# Mutating a nanobody against a Vescimonas DUF1893 protein

The target is a DUF1893 domain-containing protein from Vescimonas, possibly just one domain of it.

Target sequence: MTDLERAKEALTTIDCTCALCRDEEVRTTQLRGVAPLLSWLEEGLSGWSVADRVVGAGAAWLYTLLHPAMVYAPVMSRRATAILTQYGVPYTCDEVAESILNRTGTGLCPMEEATANAADPQQALAAIRQKVQELRAMSGR

Starting nanobody (numbered sequentially): DVQLQESGGGLVQAGGSLRLSCAASGSLRSMLQVGWWRQAPGKEREFVARIINYDFAILADSVKGRFTISIDSAENTLALQMNRLKPEDTAVYYCFAKRVLEYWGQGTQVTVSS

Predicted starting complex, target first:
Amino acid sequence: MTDLERAKEALTTIDCTCALCRDEEVRTTQLRGVAPLLSWLEEGLSGWSVADRVVGAGAAWLYTLLHPAMVYAPVMSRRATAILTQYGVPYTCDEVAESILNRTGTGLCPMEEATANAADPQQALAAIRQKVQELRAMSGR
Amino acid sequence: DVQLQESGGGLVQAGGSLRLSCAASGSLRSMLQVGWWRQAPGKEREFVARIINYDFAILADSVKGRFTISIDSAENTLALQMNRLKPEDTAVYYCFAKRVLEYWGQGTQVTVSS
């Protein structure tokens, strides 16, 4: 089995939102949204094969900084695939969605919205960090 | 093994609203996808709306702005609020959930009269 195949198997057989594999070592998380990607970026992870439950533009921007060996998700947004292609991040997916929305379907996912005007990975990272801070402040009030 | 049971279908006039509900025997929070598909007589089943990873929604273009999808975690139910209904929304609506296997409900009829 490849590292990607191990990560995909973990994603479907373990209760997790994202799975990583490198040299047969598997890591999983139940953290949602971009939080695990931000944590792994601070840890300095690179070269891992990744299976993620969904990849939108926000996650895609962070993957351009994580330098994964490959990224798989059942569903990616159109913008996510464009970002991954532009920055040479290898990826596969089962389906491309024109957009991904917030949980109720009433508007864009917050990270799609926050990164709409980002021109490069560093601008996207700054926008993502700002949006995460805003969402935390709103849920705390 | 997950059991899904839809309710809330019926007859409504064009422009009206209906709310579908789907009760699940297993945790919807643990599913990769949960959502709604529909099938009109003589047509293939088509996607309506789904929630991915309990966090994100995808809606078919034909229902964006009219339908909303939600999960009530306390009741472990999936809902579809359908507003501004049109005759072309007439179909049997199926709840589905997926982790490794796909699970489907028996369907509920929605009929929109002009």
């Amino acid at each position: 089995m490849t590292d990607l195949e191990r990560a995909k198997e973990a994603l479907t057989t373990i209760d997790c939102t994202c799975a990583l594999c490198r040299d047969e070592e598997v890591r999983t998380t139940q953290l949602r949204g971009v939080a695990p990607l931000l944590s792994w970026l601070e840890e300095g992870l690179s070269g891992w094969s990744v299976a993620d439950r969904v990849v939108g533009a926000g996650a895609a921007w962070l993957y351009t900084l994580l330098h994964p060996a490959m990224v798989y998700a059942p569903v990616m947004s159109r913008r996510a695939t464009a970002i991954l292609t532009q920055y040479g991040v290898p990826y596969t997916c089962d389906e491309v969605a024109e957009s991904i929305l917030n949980r109720t379907g009433t508007g864009l996912c917050p990270m799609e919205e926050a990164t709409a005007n980002a021109a490069d990975p560093q601008q996207a990272l700054a926008a993502i960090r700002q949006k995460v801070q805003e969402l935390r402040a709103m849920s705390g009030r | 093994d997950v059991q899904l049971q839809e309710s809330g279908g019926g007859l409504v006039q064009a422009g009206g609203s209906l709310r579908l509900s789907c009760a699940a025997s297993g945790s919807l929070r643990s599913m990769l996808q949960v959502g709604w598909w529909r099938q009109a007589p003589g047509k293939e089943r088509e996607f309506v709306a789904r929630i991915i990873n309990y966090d994100f929604a995808i809606l078919a273009d034909s229902v964006k702005g009219r339908f909303t999808i939600s999960i009530d975690s306390a009741e472990n139910t999936l809902a579809l609020q359908m507003n501004r209904l049109k005759p072309e929304d007439t179909a049997v609506y199926y709840c589905f959930a997926k982790r490794v296997l796909e699970y489907w409900g028996q369907g509920t009829q929605v009929t929109v009269s002009s």

All structures and binding effects here are computed, not measured, and may be mistaken.

## Trial 1

Problem: In CDR3, R99 hydrogen-bonds to the backbone of target I14 and lies near the like-charged target R53. What does R99K do?

Solution: Predicted affinity is essentially unchanged, and the starting design remains the template. The complex cannot be modelled reliably, so lysine's contacts are unknown.

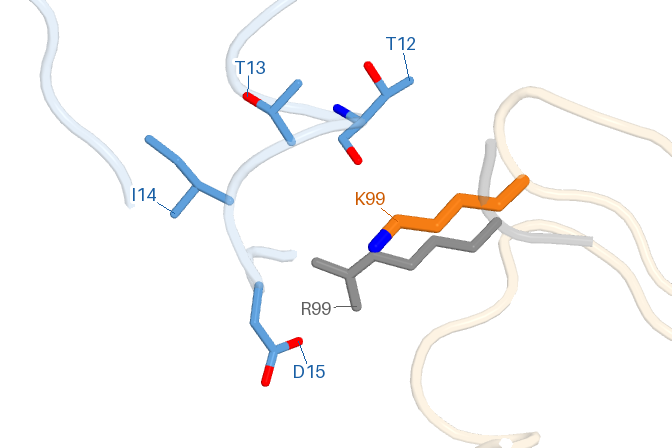
R99K with target T12, T13, I14 and D15, showing the old side chain in gray, the new in orange and the target in blue. Each close-up shows one of several predicted models, with close polar atoms joined by dashes; only those that persist from model to model count as bonds in the text.

## Trial 2

Problem: L59 in CDR2 grazes target L101 and G105. How does L59I fare?

Solution: It is predicted to be harmless but is not kept. Isoleucine rests against target L101, while framework I69 loses its backbone hydrogen bond to target T104, perhaps an even trade.

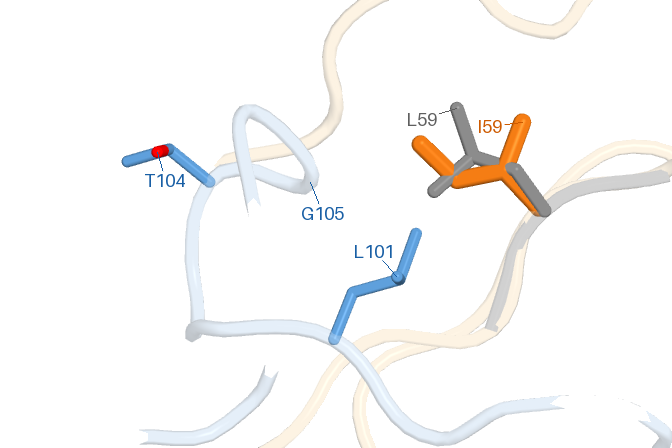
L59I with target L101, T104 and G105.

## Trial 3

Problem: I58 in CDR2 packs against target A97. What follows from I58L?

Solution: Predicted affinity holds steady, and the template stays. Leucine also reaches target I100, but losses elsewhere, including hydrogen bonds from binder M31 and I69, may offset this.

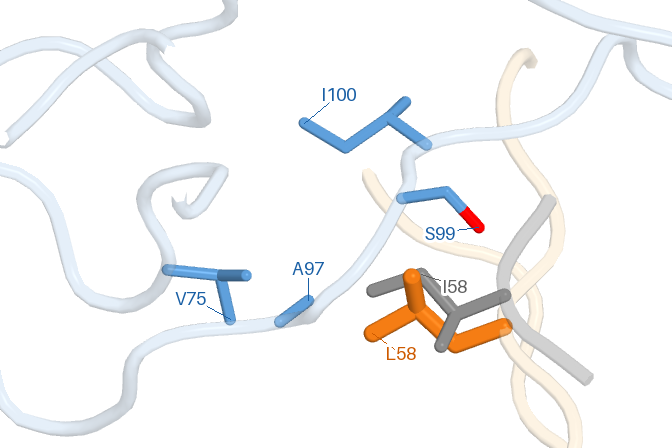
I58L with target V75, A97, S99 and I100.

## Trial 4

Problem: Binder L32 lies against target R53, binder R50 forms a salt bridge with target E95, and binder R99 bonds to the target backbone at I14. What is expected of L32Q/R50F/R99I?

Solution: The variant is a poorer predicted binder and is dropped. No dependable structure emerges. Removing the two arginines' polar contacts is a plausible cause, though no mutation is isolated.

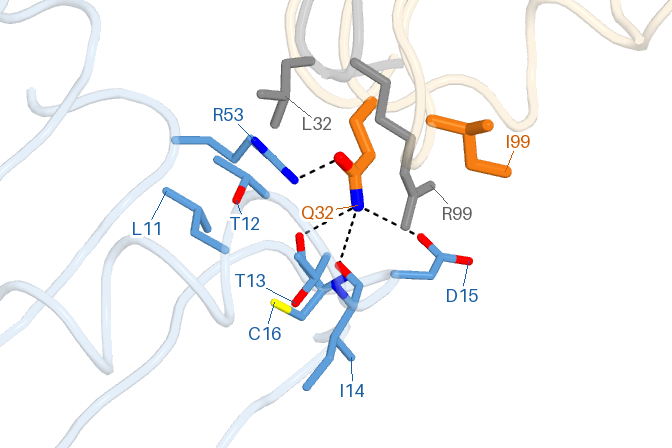
L32Q and R99I with target L11 to C16 and R53.

## Trial 5

Problem: S30 in CDR1 only brushes target D15 and R53, as binder L59 does target L101 and G105. Does S30H/L59I change anything?

Solution: Predicted affinity is about the same, so the template stands. The binding arrangement is too uncertain to interpret.

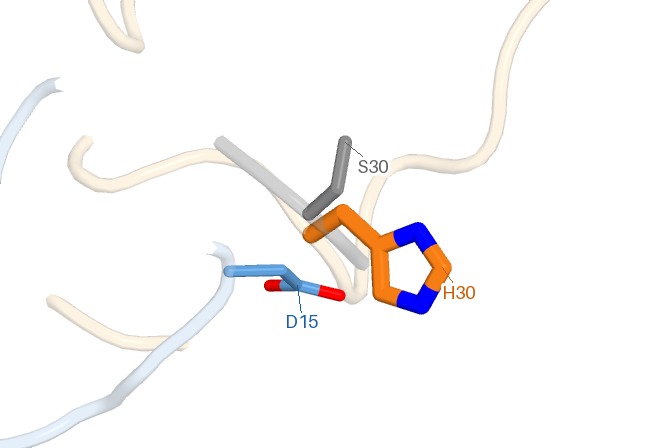
S30H beside target D15.

## Trial 6

Problem: N53 in CDR2 packs against target T17 and R53, hydrogen-bonds to that arginine, and makes a backbone hydrogen bond with target R32. What does N53S do?

Solution: Predicted affinity rises, and this becomes the template. Serine retains packing against target R53 and gains nothing, so the contacts do not explain the improvement. A smaller side chain may simply fit more easily.

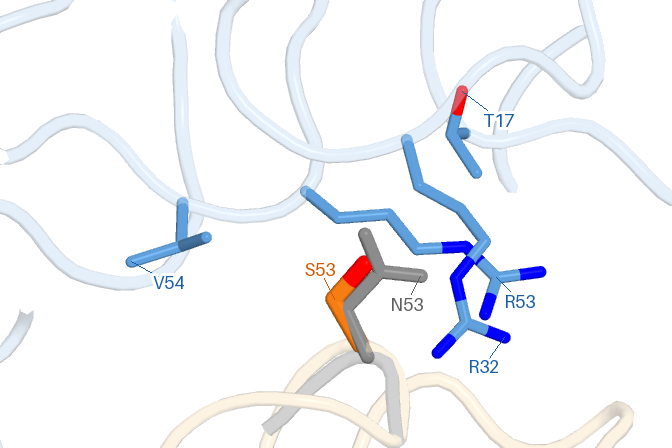
N53S with target T17, R32, R53 and V54.

## Trial 7

Problem: Binder R29 sits near the like-charged target R32, binder I52 contacts target V54 and V75, and binder S53 touches target R53. How does R29S/I52L/S53D compare?

Solution: It is expected to reduce affinity and is discarded. Aspartate forms a salt bridge with target R53 and the charge repulsion disappears, but leucine loses target V54. Lost packing, or the cost of stripping water from aspartate, may outweigh the better charge pairing.

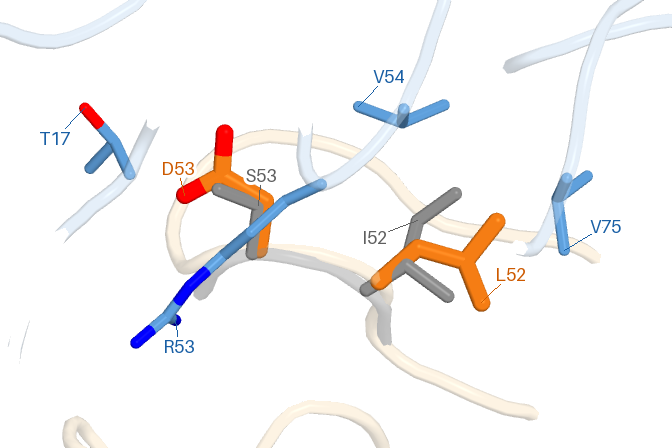
S53D and I52L with target T17, R53, V54 and V75.

## Trial 8

Problem: Binder S30 makes glancing contact with target D15 and R53, while binder R50 pairs with target E95. What happens with S30N/R50T?

Solution: Predicted affinity falls, and the pair is rejected. There is no trustworthy model of the complex. As in trial 4, R50 is replaced, which suggests, without isolating it, that its salt bridge matters.

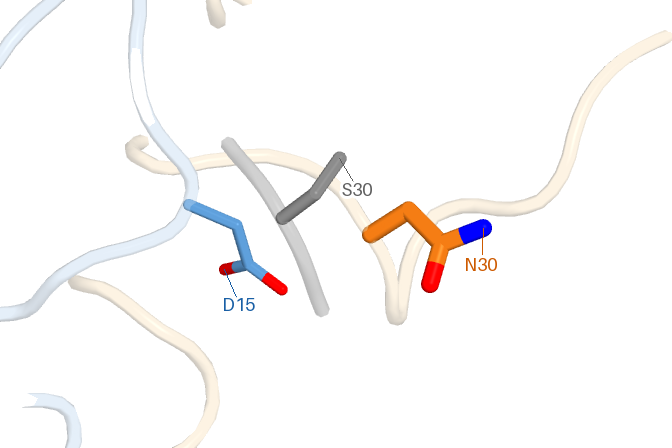
S30N beside target D15.

## Trial 9

Problem: F56 in CDR2 lies against target V54, I100 and C109. What is the effect of F56Y?

Solution: It is predicted to be neutral, leaving the template unchanged. Tyrosine keeps all three contacts, so the ring probably matters more than the hydroxyl. New polar links from binder Y54 and D55 to target R103 bring no evident benefit.

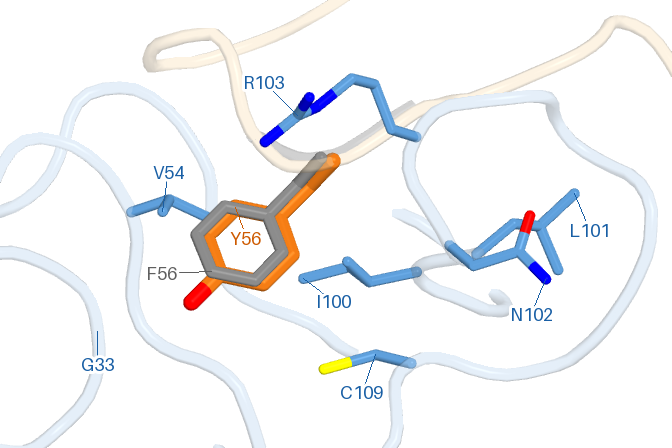
F56Y with target V54, I100, R103 and C109.

## Trial 10

Problem: Binder F56 covers target V54, I100 and C109, binder I58 touches target A97, and V100 in CDR3 rests on target T12. What comes of F56Y/I58L/V100R?

Solution: Predicted affinity rises sharply, giving a new template. R100 forms a salt bridge with target E9, L58 adds target I100, and Y56 preserves the ring's contacts. Binder L32 and R99 also settle against target L11 and T12, respectively. F56Y and I58L were each neutral earlier, so the salt bridge is the likeliest cause, although the mutations may cooperate.

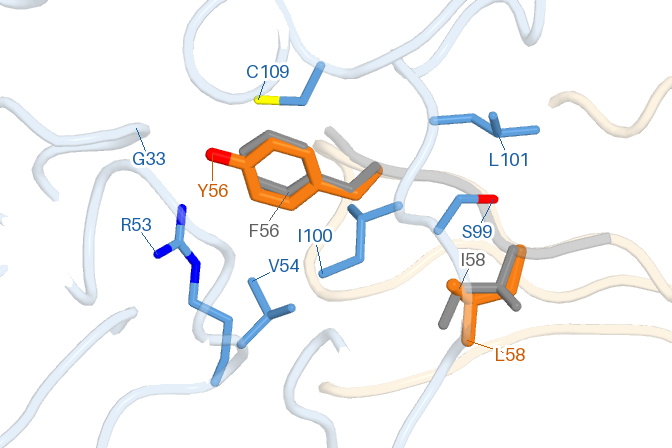
F56Y and I58L with target V54, S99, I100 and C109.

## Trial 11

Problem: Binder S53 contacts target R32 and R53, binder Y56 meets target V54, I100 and C109, and binder L58 meets target A97 and I100. How does S53G/Y56H/L58F fare?

Solution: It is a much poorer predicted binder and is set aside. Glycine makes a backbone hydrogen bond with target R53, histidine keeps tyrosine's partners, and phenylalanine adds target V75. However, binder I52 loses target V54 and binder L59 loses target L101. Extra bulk, polarity or flexibility could each disturb the loop's fit.

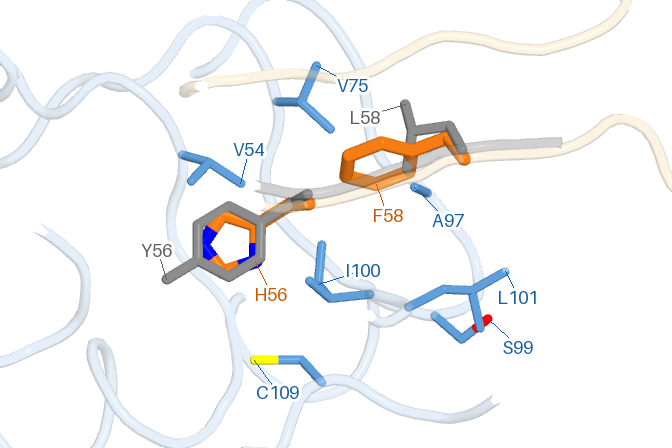
Y56H and L58F with target V54, V75, A97, I100 and C109.

## Trial 12

Problem: L32 in CDR1 now packs against target L11. What does L32Y do?

Solution: The mutation is predicted to be harmful and is not adopted. Tyrosine lies against target R53 instead, and binder R99 loses its hydrogen bond to target L11 and its packing on target T12. The larger ring may displace that neighboring arginine.

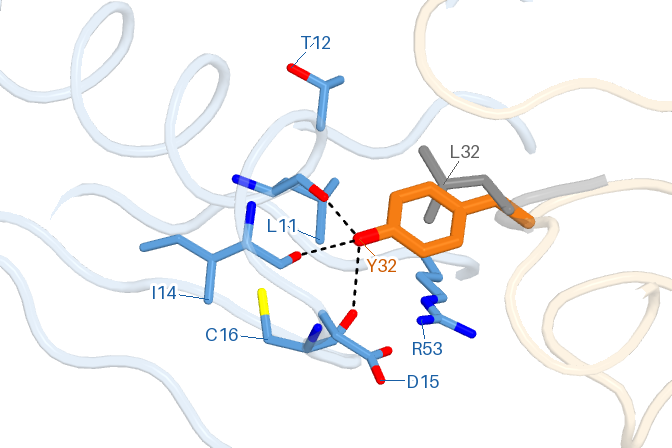
L32Y with target L11, T12 and R53.

## Trial 13

Problem: Binder L58 spans target A97 and I100. Binder R99 hydrogen-bonds to the backbone of target L11 and I14 and leans on target T12. What is expected of L58I/R99V?

Solution: Predicted affinity falls steeply, so the template stays. Isoleucine loses target I100, and valine scarcely reaches target T12. New hydrogen bonds from binder S30 do not compensate. Since the two residues at 58 were interchangeable in trial 3, losing arginine's backbone bonds is probably the larger cost.

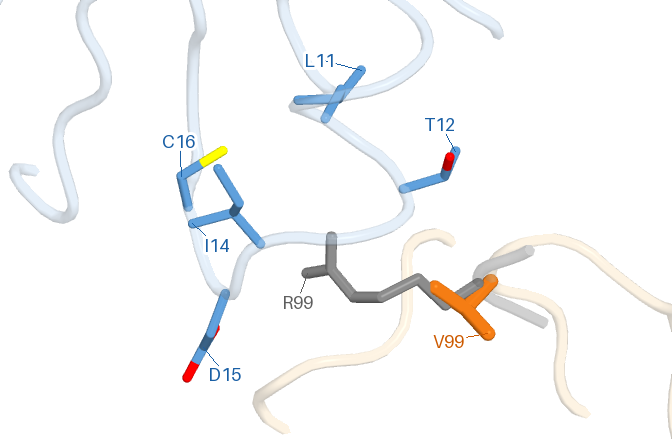
R99V with target L11, T12 and I14.

## Trial 14

Problem: Binder Y56 sits on target V54, I100 and C109. What follows from Y56R?

Solution: This is expected to reduce affinity and is dropped. Arginine loses target V54, binder D55 loses a salt bridge to target R32, and binder R99 loses its bond to target L11. A flexible cation probably suits this nonpolar patch less well than a ring.

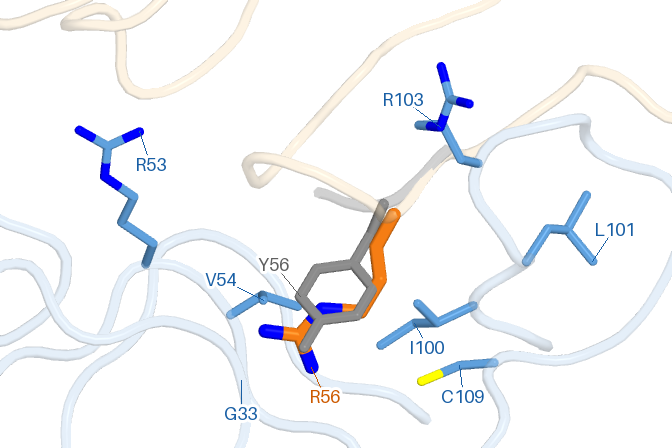
Y56R with target R53, V54, I100, R103 and C109.

## Trial 15

Problem: Binder Y56 contacts target V54, I100 and C109, and binder A57 shares a backbone hydrogen bond with target L101. How does Y56F/A57T compare?

Solution: The pair is predicted to be harmless, and the template is retained. Phenylalanine keeps the same partners. Threonine keeps the backbone bond, touches target G105 and hydrogen-bonds to the backbone of target N102 and R103, perhaps merely replacing bonds to water.

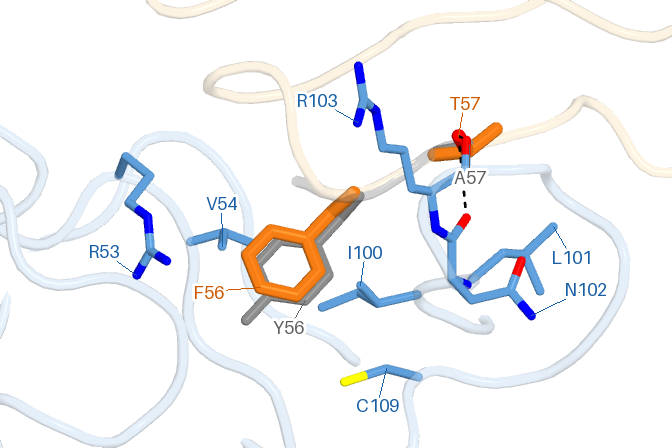
Y56F and A57T with target V54, I100 to R103 and C109.

## Trial 16

Problem: Binder I52 packs against target V54 and V75, and binder R100 pairs with target E9. What happens with I52F/R100F?

Solution: A far poorer predicted binder results and is rejected. Its placement on the target is uncertain. Phenylalanine cannot form the salt bridge at 100 and may be too bulky at 52, but these effects cannot be separated.

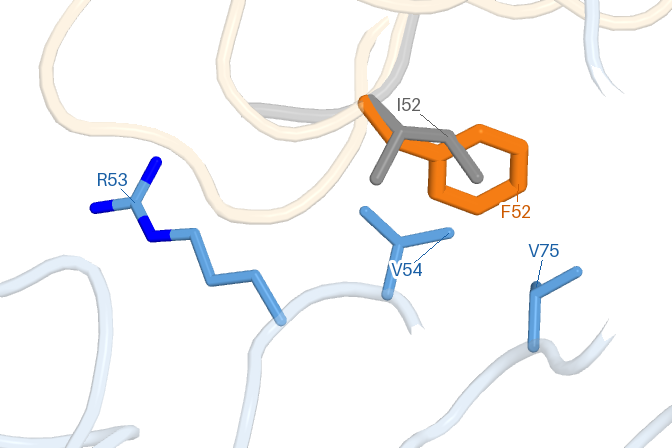
I52F with target R53, V54 and V75.

## Trial 17

Problem: Binder I52 touches target V54 and V75, while binder A57 bonds backbone to backbone with target L101. What does I52L/A57V do?

Solution: The pair is expected to enhance affinity and becomes the template. Leucine holds both target valines, unlike in trial 7. V57 keeps the backbone bond and adds packing against target L101 and R103. Binder R29 exchanges its proximity to target R32 for a backbone hydrogen bond with target R53, and binder Y54 reaches target T17. Closer nonpolar packing may explain the gain, though neither mutation is tested alone.

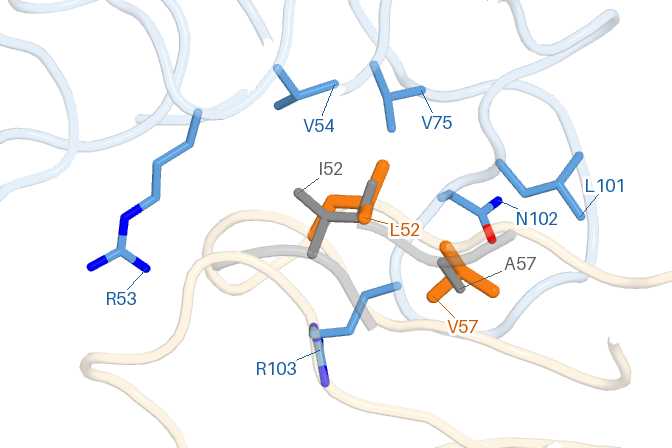
A57V and I52L with target V54, V75, L101 and R103.

## Trial 18

Problem: Binder Y56 covers target V54, I100 and C109. Binder R99 packs against target T12 and T13 and bonds to the target backbone at T12 and I14, while binder R100 pairs with target E9. How does Y56A/R99Y/R100L fare?

Solution: Predicted affinity falls greatly, and the template stays. Alanine barely reaches the nonpolar patch, Y99 retains only the bond to target T12, and L100 trades the salt bridge for packing on target T12. All three losses plausibly contribute.

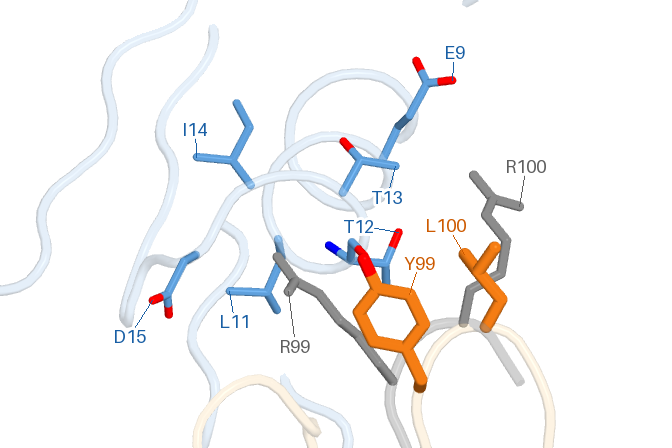
R99Y and R100L with target E9 and L11 to D15.

## What the target wants

The best design comes from trial 17 and carries I52L/N53S/F56Y/A57V/I58L/V100R. It is a far better predicted binder than the start, with a confidently modelled interface.

Final sequence: DVQLQESGGGLVQAGGSLRLSCAASGSLRSMLQVGWWRQAPGKEREFVARILSYDYVLLADSVKGRFTISIDSAENTLALQMNRLKPEDTAVYYCFAKRRLEYWGQGTQVTVSS

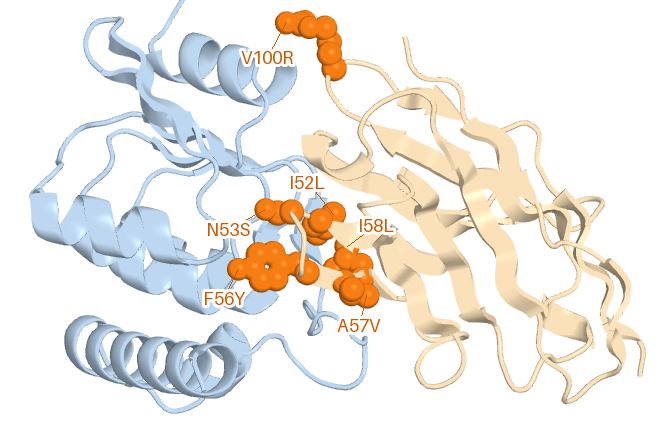
The final complex, with the target in pale blue, the binder in pale orange and the mutated side chains as orange spheres.

The predictions favor a closely packed CDR2: an aliphatic residue at binder 52 against target V54 and V75, serine at 53, and phenylalanine or tyrosine at 56 against target V54, I100 and C109. Valine at binder 57 and leucine at 58 extend this packing along the target stretch from A97 to R103, supported by backbone hydrogen bonds.

Around that core, they favor binder R50 for target E95, binder D55 for target R32 and R103, binder R99 for the target backbone around T12 to I14, and binder R100 for target E9. Leucine at binder 32 fits against target L11.

They disfavor tyrosine at binder 32 and arginine at 56. On the weaker evidence of combined mutations, they also discourage uncharged replacements at binder 50, 99 and 100, phenylalanine at 52 or 58, glycine or aspartate at 53, and alanine or histidine at 56.